A phenylalanine, its broad aromatic ring carried on a helix near the start of the chain, marks the site considered here on the target, an antitoxin SocA-like Panacea domain-containing protein from Rickettsieae.

Target sequence: MTIQQKGELLSCFDVASYFLVLVDREAGDVITQLKLQKLVYFAQGVHLALFDKHLFKEDIEAWENGPVVRHLRSIFGGFEANAIPAPGQIDFSIYTNQQKELIYKIYSSYGEHTASYLRDLTHLHSILQQAIIRPSRVITKEEMRKFFKNHIKNIEDYLLPISKKDIAEIVNAEDQWWMNYDTSVPCMIKISEIAIK

Starting design, a 76-residue minibinder: SAREIFEKGRDLEKRVKAEAPEQFTDELFEEGMDVILEVYDFALENKDDPEIYKKFMSLSVRLGKHIYYVYVELRK

Folding the sequences together gives this model.
């Protein structure tokens, strides 16, 4: 049984960071900047459709290559097509269980697809087609909520109880992050592991 | 102009490095996000000029790493 909690409004970095923790890097999985943008877009849309509340506070804009959160483009754009590393610090206590489970389920649903596949999928989204021709390219809360509610197949499945196997995968991902990426323990080598091209 | 955009980025870099992490304001962060994006987008618009591309991309990535580390990682 998942413990119900009232969630705090996250930042786009909080959501992005959790996706980056979930990546099974030992298996060779990666998230690029373009894929990250699509994952956070789906997470926000599903969250709005199911809970009528934003998962994260930043706006999503319609750009030529799909949905964009500007802050994520600013920070992660320089990775271009390269894998984004796991965060050096993350506070798992800021997430409710509902938020962790949603992000995990979004990753399970969309994370195996290429960024190109997800871009092509989002090009069919009317809310993006409509927003890109407006002076403000921001997709509104109501537009996202209605579109995801009416057009994302099996959206109510995100409300199903999370399995014990999936809980174990979440716990394992957090443990692997602590083992391999946490830099909260002092180290003489700088936190400079974010790739530069 | 290229010089104006680059100098905006360098001026931001000086300002953000002068701030203690706990004094890094939300306003400075938002300004930083906009400036980084402007420098980054200019680099992409000029990808066929290796000198401009390298110079501007390096600045945008350097700024992004610093601001993200200070504002997102350390302030927590």

All structures and changes in binding described here are computational predictions, not experimental observations. Each variant is made from the running best, initially the starting design, and compared with it.

## Variant 1: L37I

Binder L37, in helix 2, has no assignable contacts, because the starting design cannot be placed reliably on the target. L37I ranks worse. Placement stays uncertain, so contacts cannot explain the result.

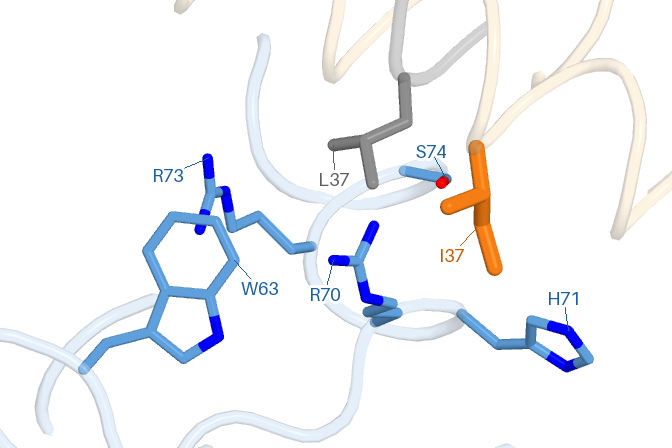
L37I near target R70, H71, R73 and S74, with the old side chain gray, the new one orange and target residues blue. The close-ups each come from a single predicted structure, whose polar contacts are dashed; only those that persist from model to model count as bonds in the text.

## Variant 2: V61K

V61K puts a long, positive side chain in helix 3, replacing a valine whose partners are unknown. Predicted binding is essentially unchanged. The complex remains ill-defined, and the mutation is set aside.

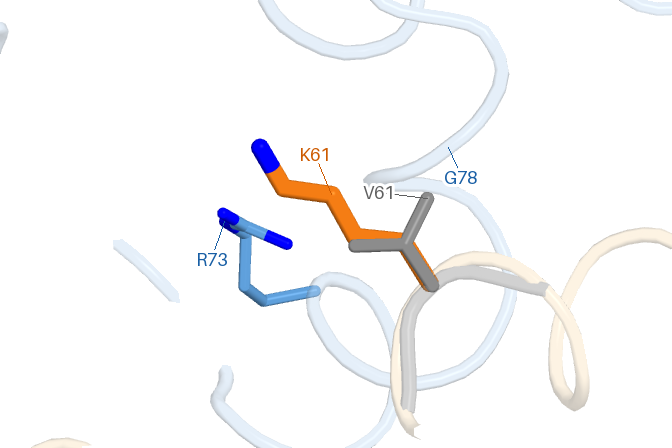
V61K near target R73 and G78, with the old binder laid onto the new pose.

## Variant 3: G64F

G64F adds an aromatic ring at a helix 3 glycine, also without defined contacts. The modelled interaction gets weaker. No dependable arrangement emerges to show why.

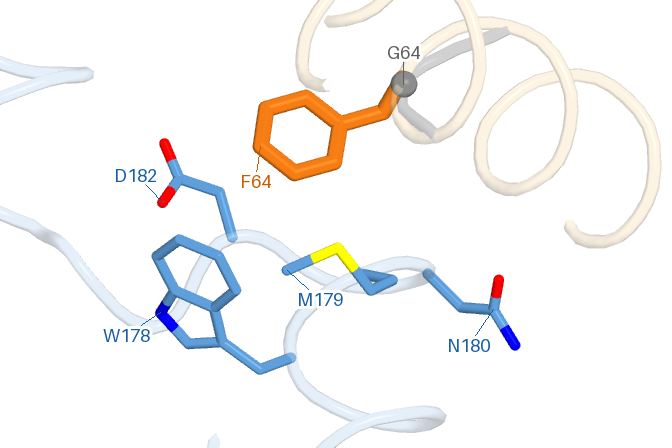
G64F near target W178, M179, N180 and D182, with the old binder laid onto the new pose.

## Variant 4: E30F and Y53R

E30F removes an acid from helix 2, while Y53R adds a positive charge to helix 3; neither old residue has established partners. The pair ranks worse. Docking is still unresolved, and the two effects cannot be separated.

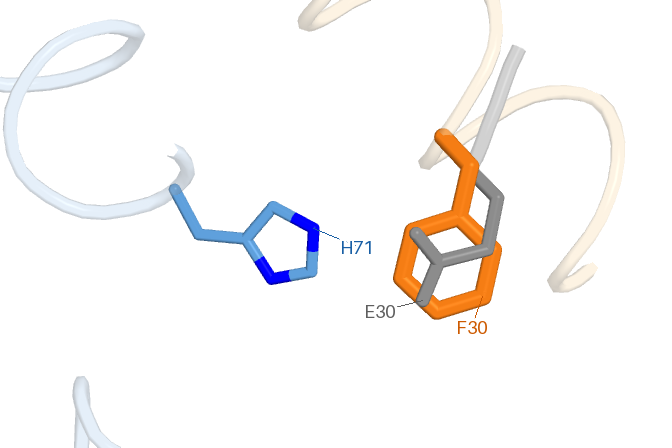
E30F beside target H71.

## Variant 5: G64N

G64N gives the helix 3 glycine, its surroundings still uncertain, a small polar amide. This is predicted to be deleterious. There are no trustworthy contacts to inspect, but two such different replacements losing suggests that the position has little room.

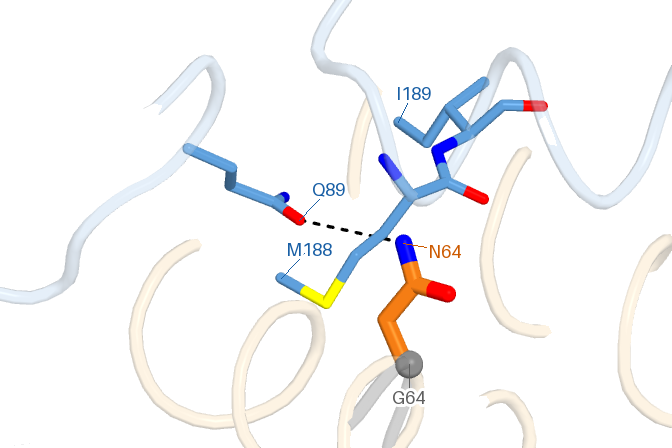
G64N near target Q89, M188 and I189, with the old binder laid onto the new pose.

## Variant 6: I36E

I36E exchanges a hydrophobic helix 2 residue, with no known partners, for an acid. The variant is expected to be a weaker binder. Its position on the target is unsettled, leaving the cause open.

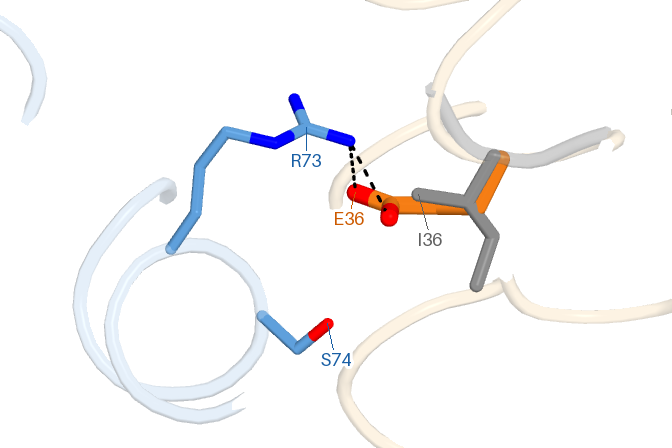
I36E near target R73 and S74, with the old binder laid onto the new pose.

## Variant 7: L37E

L37E exchanges the neighbouring leucine, likewise without known partners, for an acid. Predicted binding is greatly improved, and this becomes the running best.

The binder now takes a well-defined position, with E37 forming salt bridges to target R70 and R73. These arginines lie about one helical turn apart, so a single carboxylate can reach both. Neither leucine nor isoleucine offers that charge pairing, which probably anchors the complex.

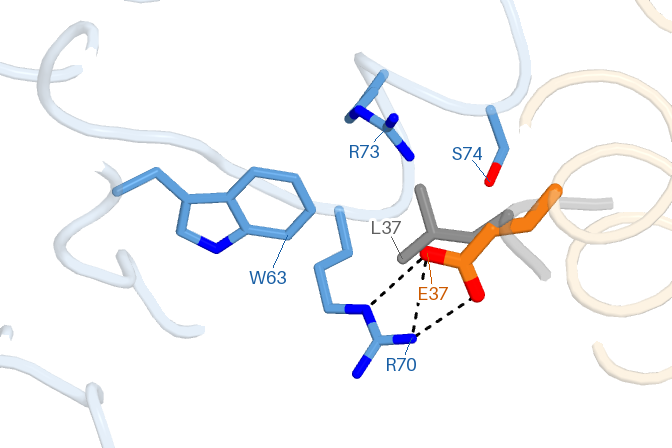
L37E with target W63, R70, R73 and S74.

## Variant 8: K65R and K76R

Two binder lysines become arginines. K65, in helix 3, lies against target F79 and V185 and forms a salt bridge with D182. The terminal K76 hydrogen-bonds to target Q89 and touches D91. The variant ranks far worse.

R65 only grazes target F79, S192 and E193, and R76 has no lasting contact. The binder shifts, bringing its F29 and V72 against target F13 in place of M33. Preserving charge evidently does not preserve geometry, though either mutation could be responsible.

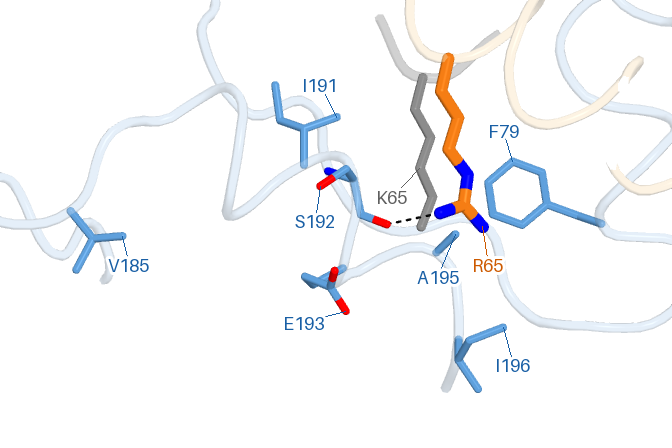
K65R with target F79, V185, S192 and E193.

## Variant 9: D26M and K65F

Both mutations replace charges with hydrophobic groups. Binder D26, in helix 2, touches target T2 and hydrogen-bonds to the I3 backbone, while K65 meets target F79, V185 and D182. The modelled interaction gets much weaker.

M26 makes no steady contact. F65 rests against target F79 and M188 without the salt bridge, and the binder moves. Both K65 replacements lose the pairing with target D182, a plausible shared cause, but neither is tested alone.

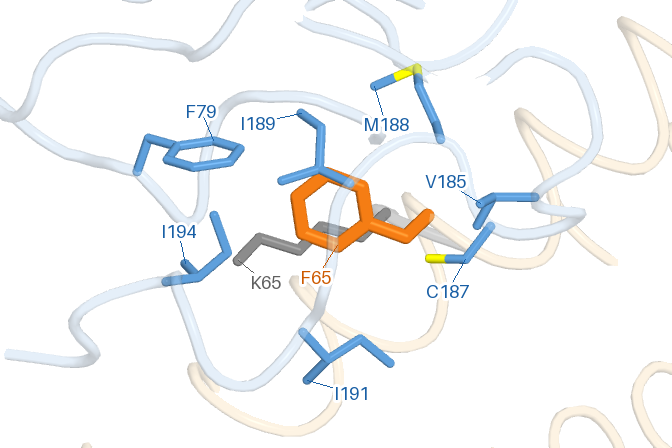
K65F with target F79, V185, C187 and M188.

## Variant 10: F29G

F29G removes a helix 2 ring that rests against target I3. Predicted binding is sharply reduced. The binder no longer has a reliable placement, perhaps because glycine both removes hydrophobic packing and makes the helix more flexible.

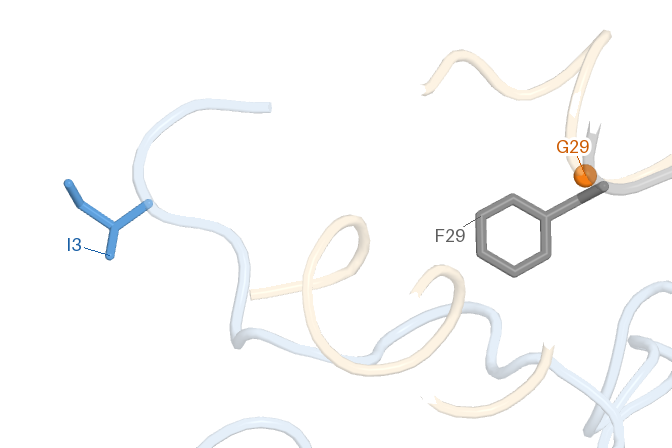
F29G beside target I3.

## Variant 11: Y71R

Y71R replaces a helix 3 tyrosine that contacts target I3, F13 and D14 and hydrogen-bonds to S11 and D14. The mutation is predicted to be strongly deleterious.

R71 finds no stable partner, despite the acidic target D14. The binder shifts, and its M33 loses target F13 and S74. The site seems to suit a ring and hydroxyl together better than a flexible positive charge.

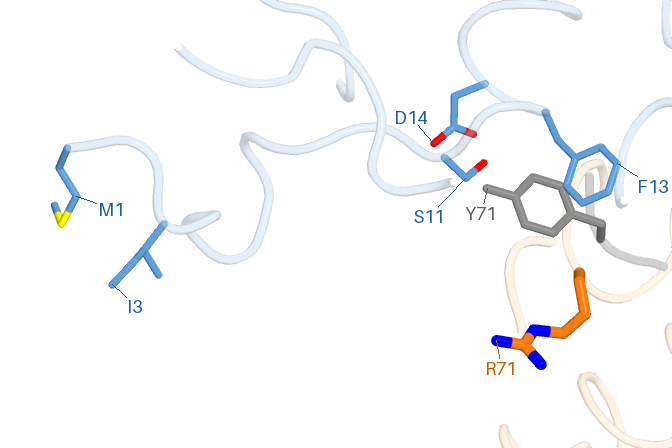
Y71R with target I3, S11, F13 and D14.

## Variant 12: Y53K

Y53K changes a helix 3 tyrosine that hydrogen-bonds to target E80. It ranks about the same and is not kept.

K53 forms a salt bridge with the same glutamate. One polar interaction replaces another, probably with little net gain, since charged groups give up favorable contact with water to pair.

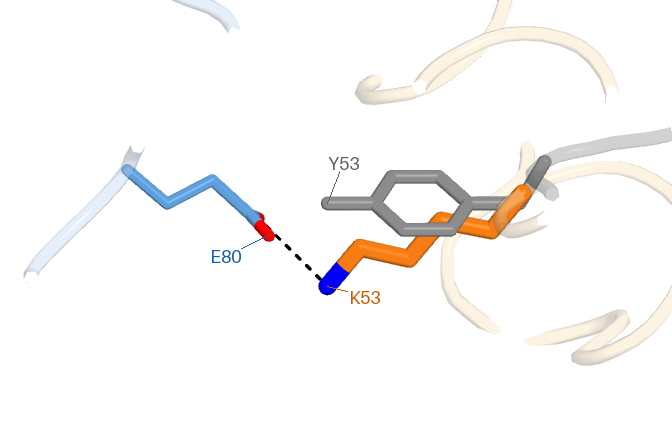
Y53K beside target E80.

## Variant 13: Y69F

Y69F takes the hydroxyl from a helix 3 residue lying against target C187 and M188. The change is predicted to be neutral, so the running best stands.

F69 contacts target P186 and I189 instead. The ring apparently finds comparable packing along this stretch without its hydroxyl.

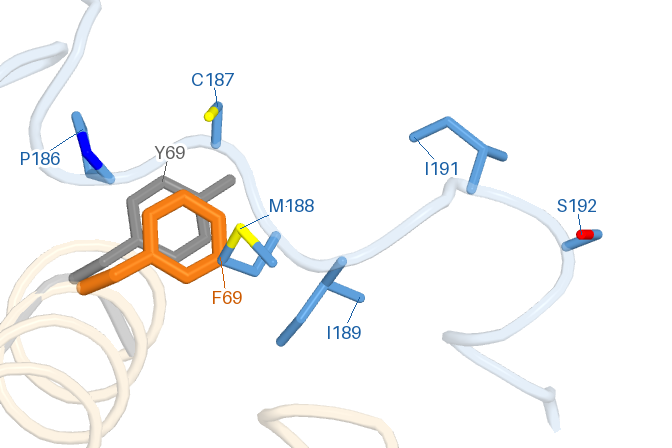
Y69F with target P186, C187, M188 and I189.

## Variant 14: M33Y and V61K

M33Y replaces a helix 2 methionine nestled against target F13, H71 and I75, with a backbone hydrogen bond to S74. V61K replaces a helix 3 valine touching target G78. The variant is expected to be a stronger binder, and both mutations join L37E in the running best.

Y33 retains the methionine's partners, while K61 reaches target F79 as well as G78. Elsewhere, binder R75 gains contact with target D14, and binder Y40 loses its hydrogen bond to target G77. A rigid ring may fill the space at position 33 better, and the longer lysine may add packing. V61K was neutral alone, but in a design without E37, so neither mutation can take sole credit.

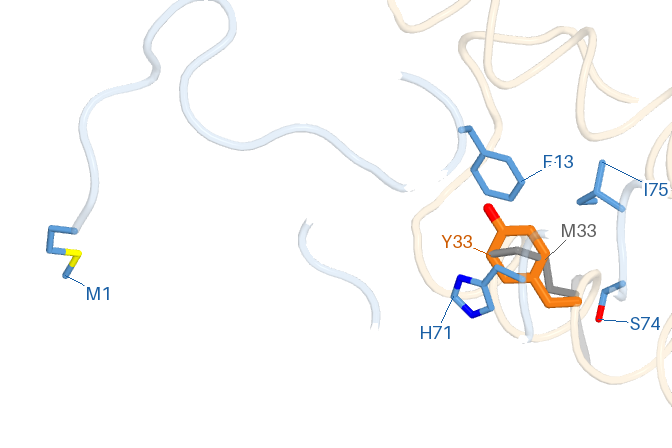
M33Y with target F13, H71, S74 and I75.

## Variant 15: Y53A

Y53A trims away the ring that touches and hydrogen-bonds to target E80. Predicted binding is about unchanged, and the running best keeps its tyrosine.

A53 has no persistent target contact. Together with Y53K, this suggests that the interaction with target E80 contributes little: a visible contact need not be an important one.

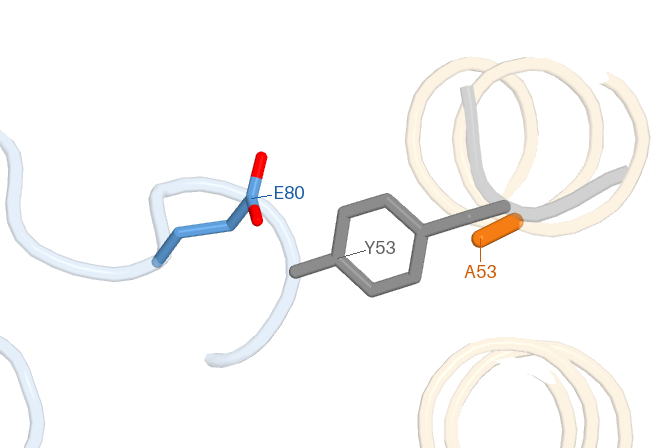
Y53A beside target E80.

## Variant 16: I36F

I36F enlarges a helix 2 residue that sits against target S74. The variant ranks far worse.

The complex loses its defined arrangement. The ring may be too bulky here, and since I36E also lost ground, the position seems to prefer a moderately sized aliphatic side chain.

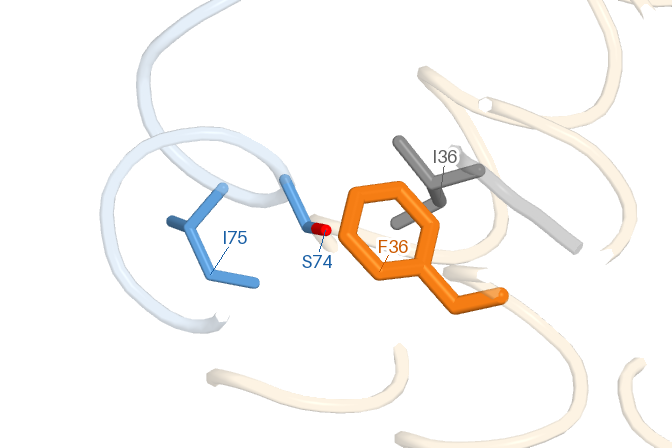
I36F with target S74 and I75.

## Variant 17: G64V and H66M

Both mutations fall in helix 3, where G64 lightly brushes target I75 and H66 has no regular target partner. The modelled interaction gets far weaker.

Placement becomes uncertain again. Valine may obstruct the helix's close approach to the target, consistent with G64F and G64N, although H66M could also contribute.

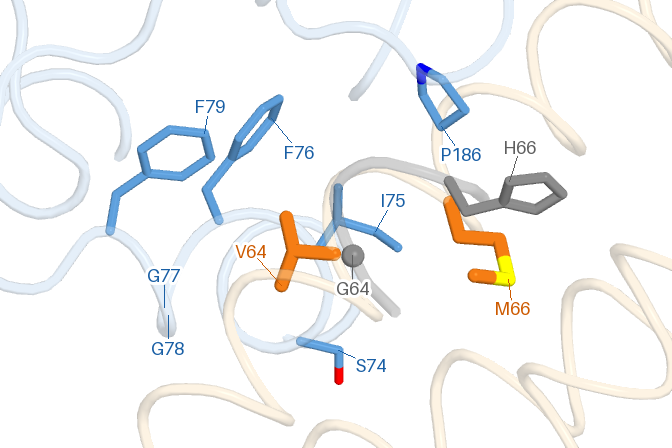
G64V and H66M laid onto the earlier design's pose, with target S74 through F79 and P186.

## What the target wants

The overall best is variant 14, which carries M33Y, L37E and V61K. It ranks far better than the start, and its interface is predicted with confidence.

Final sequence: SAREIFEKGRDLEKRVKAEAPEQFTDELFEEGYDVIEEVYDFALENKDDPEIYKKFMSLSKRLGKHIYYVYVELRK

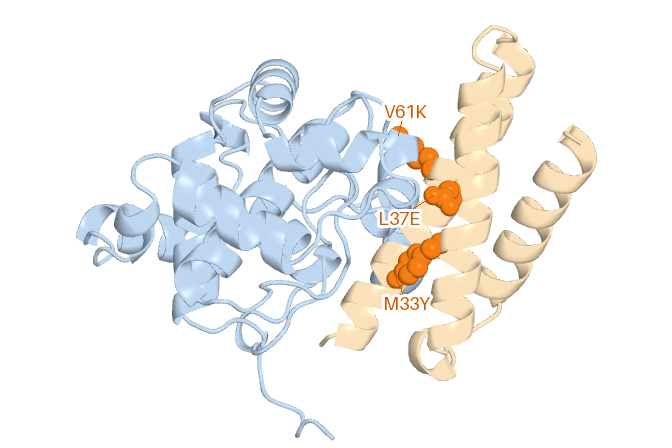
The whole final complex, with the target pale blue, the binder pale orange and side chains that differ from the start as orange spheres.

The predictions most clearly favor glutamate at binder position 37, facing target R70 and R73, with binder D41 also pairing with R73. Around target F13 they favor aromatic residues: binder Y33, Y68 and Y71 all meet that ring, and Y71 adds hydrogen bonds to target S11 and D14. Lysines at binder positions 61 and 65 lie against target F79, with K65 also reaching target D182. Support for positions 33, 61 and 65 comes from paired mutations, and that for 41 and 68 from contacts alone.

The predictions also favor keeping binder F29, the aliphatic I36 and the tiny G64, whereas positions 53 and 69 tolerate the substitutions tried. They argue against glycine at 29, a ring or acid at 36, added bulk at 64, arginine at 71, and changes that give up the salt bridge at 65.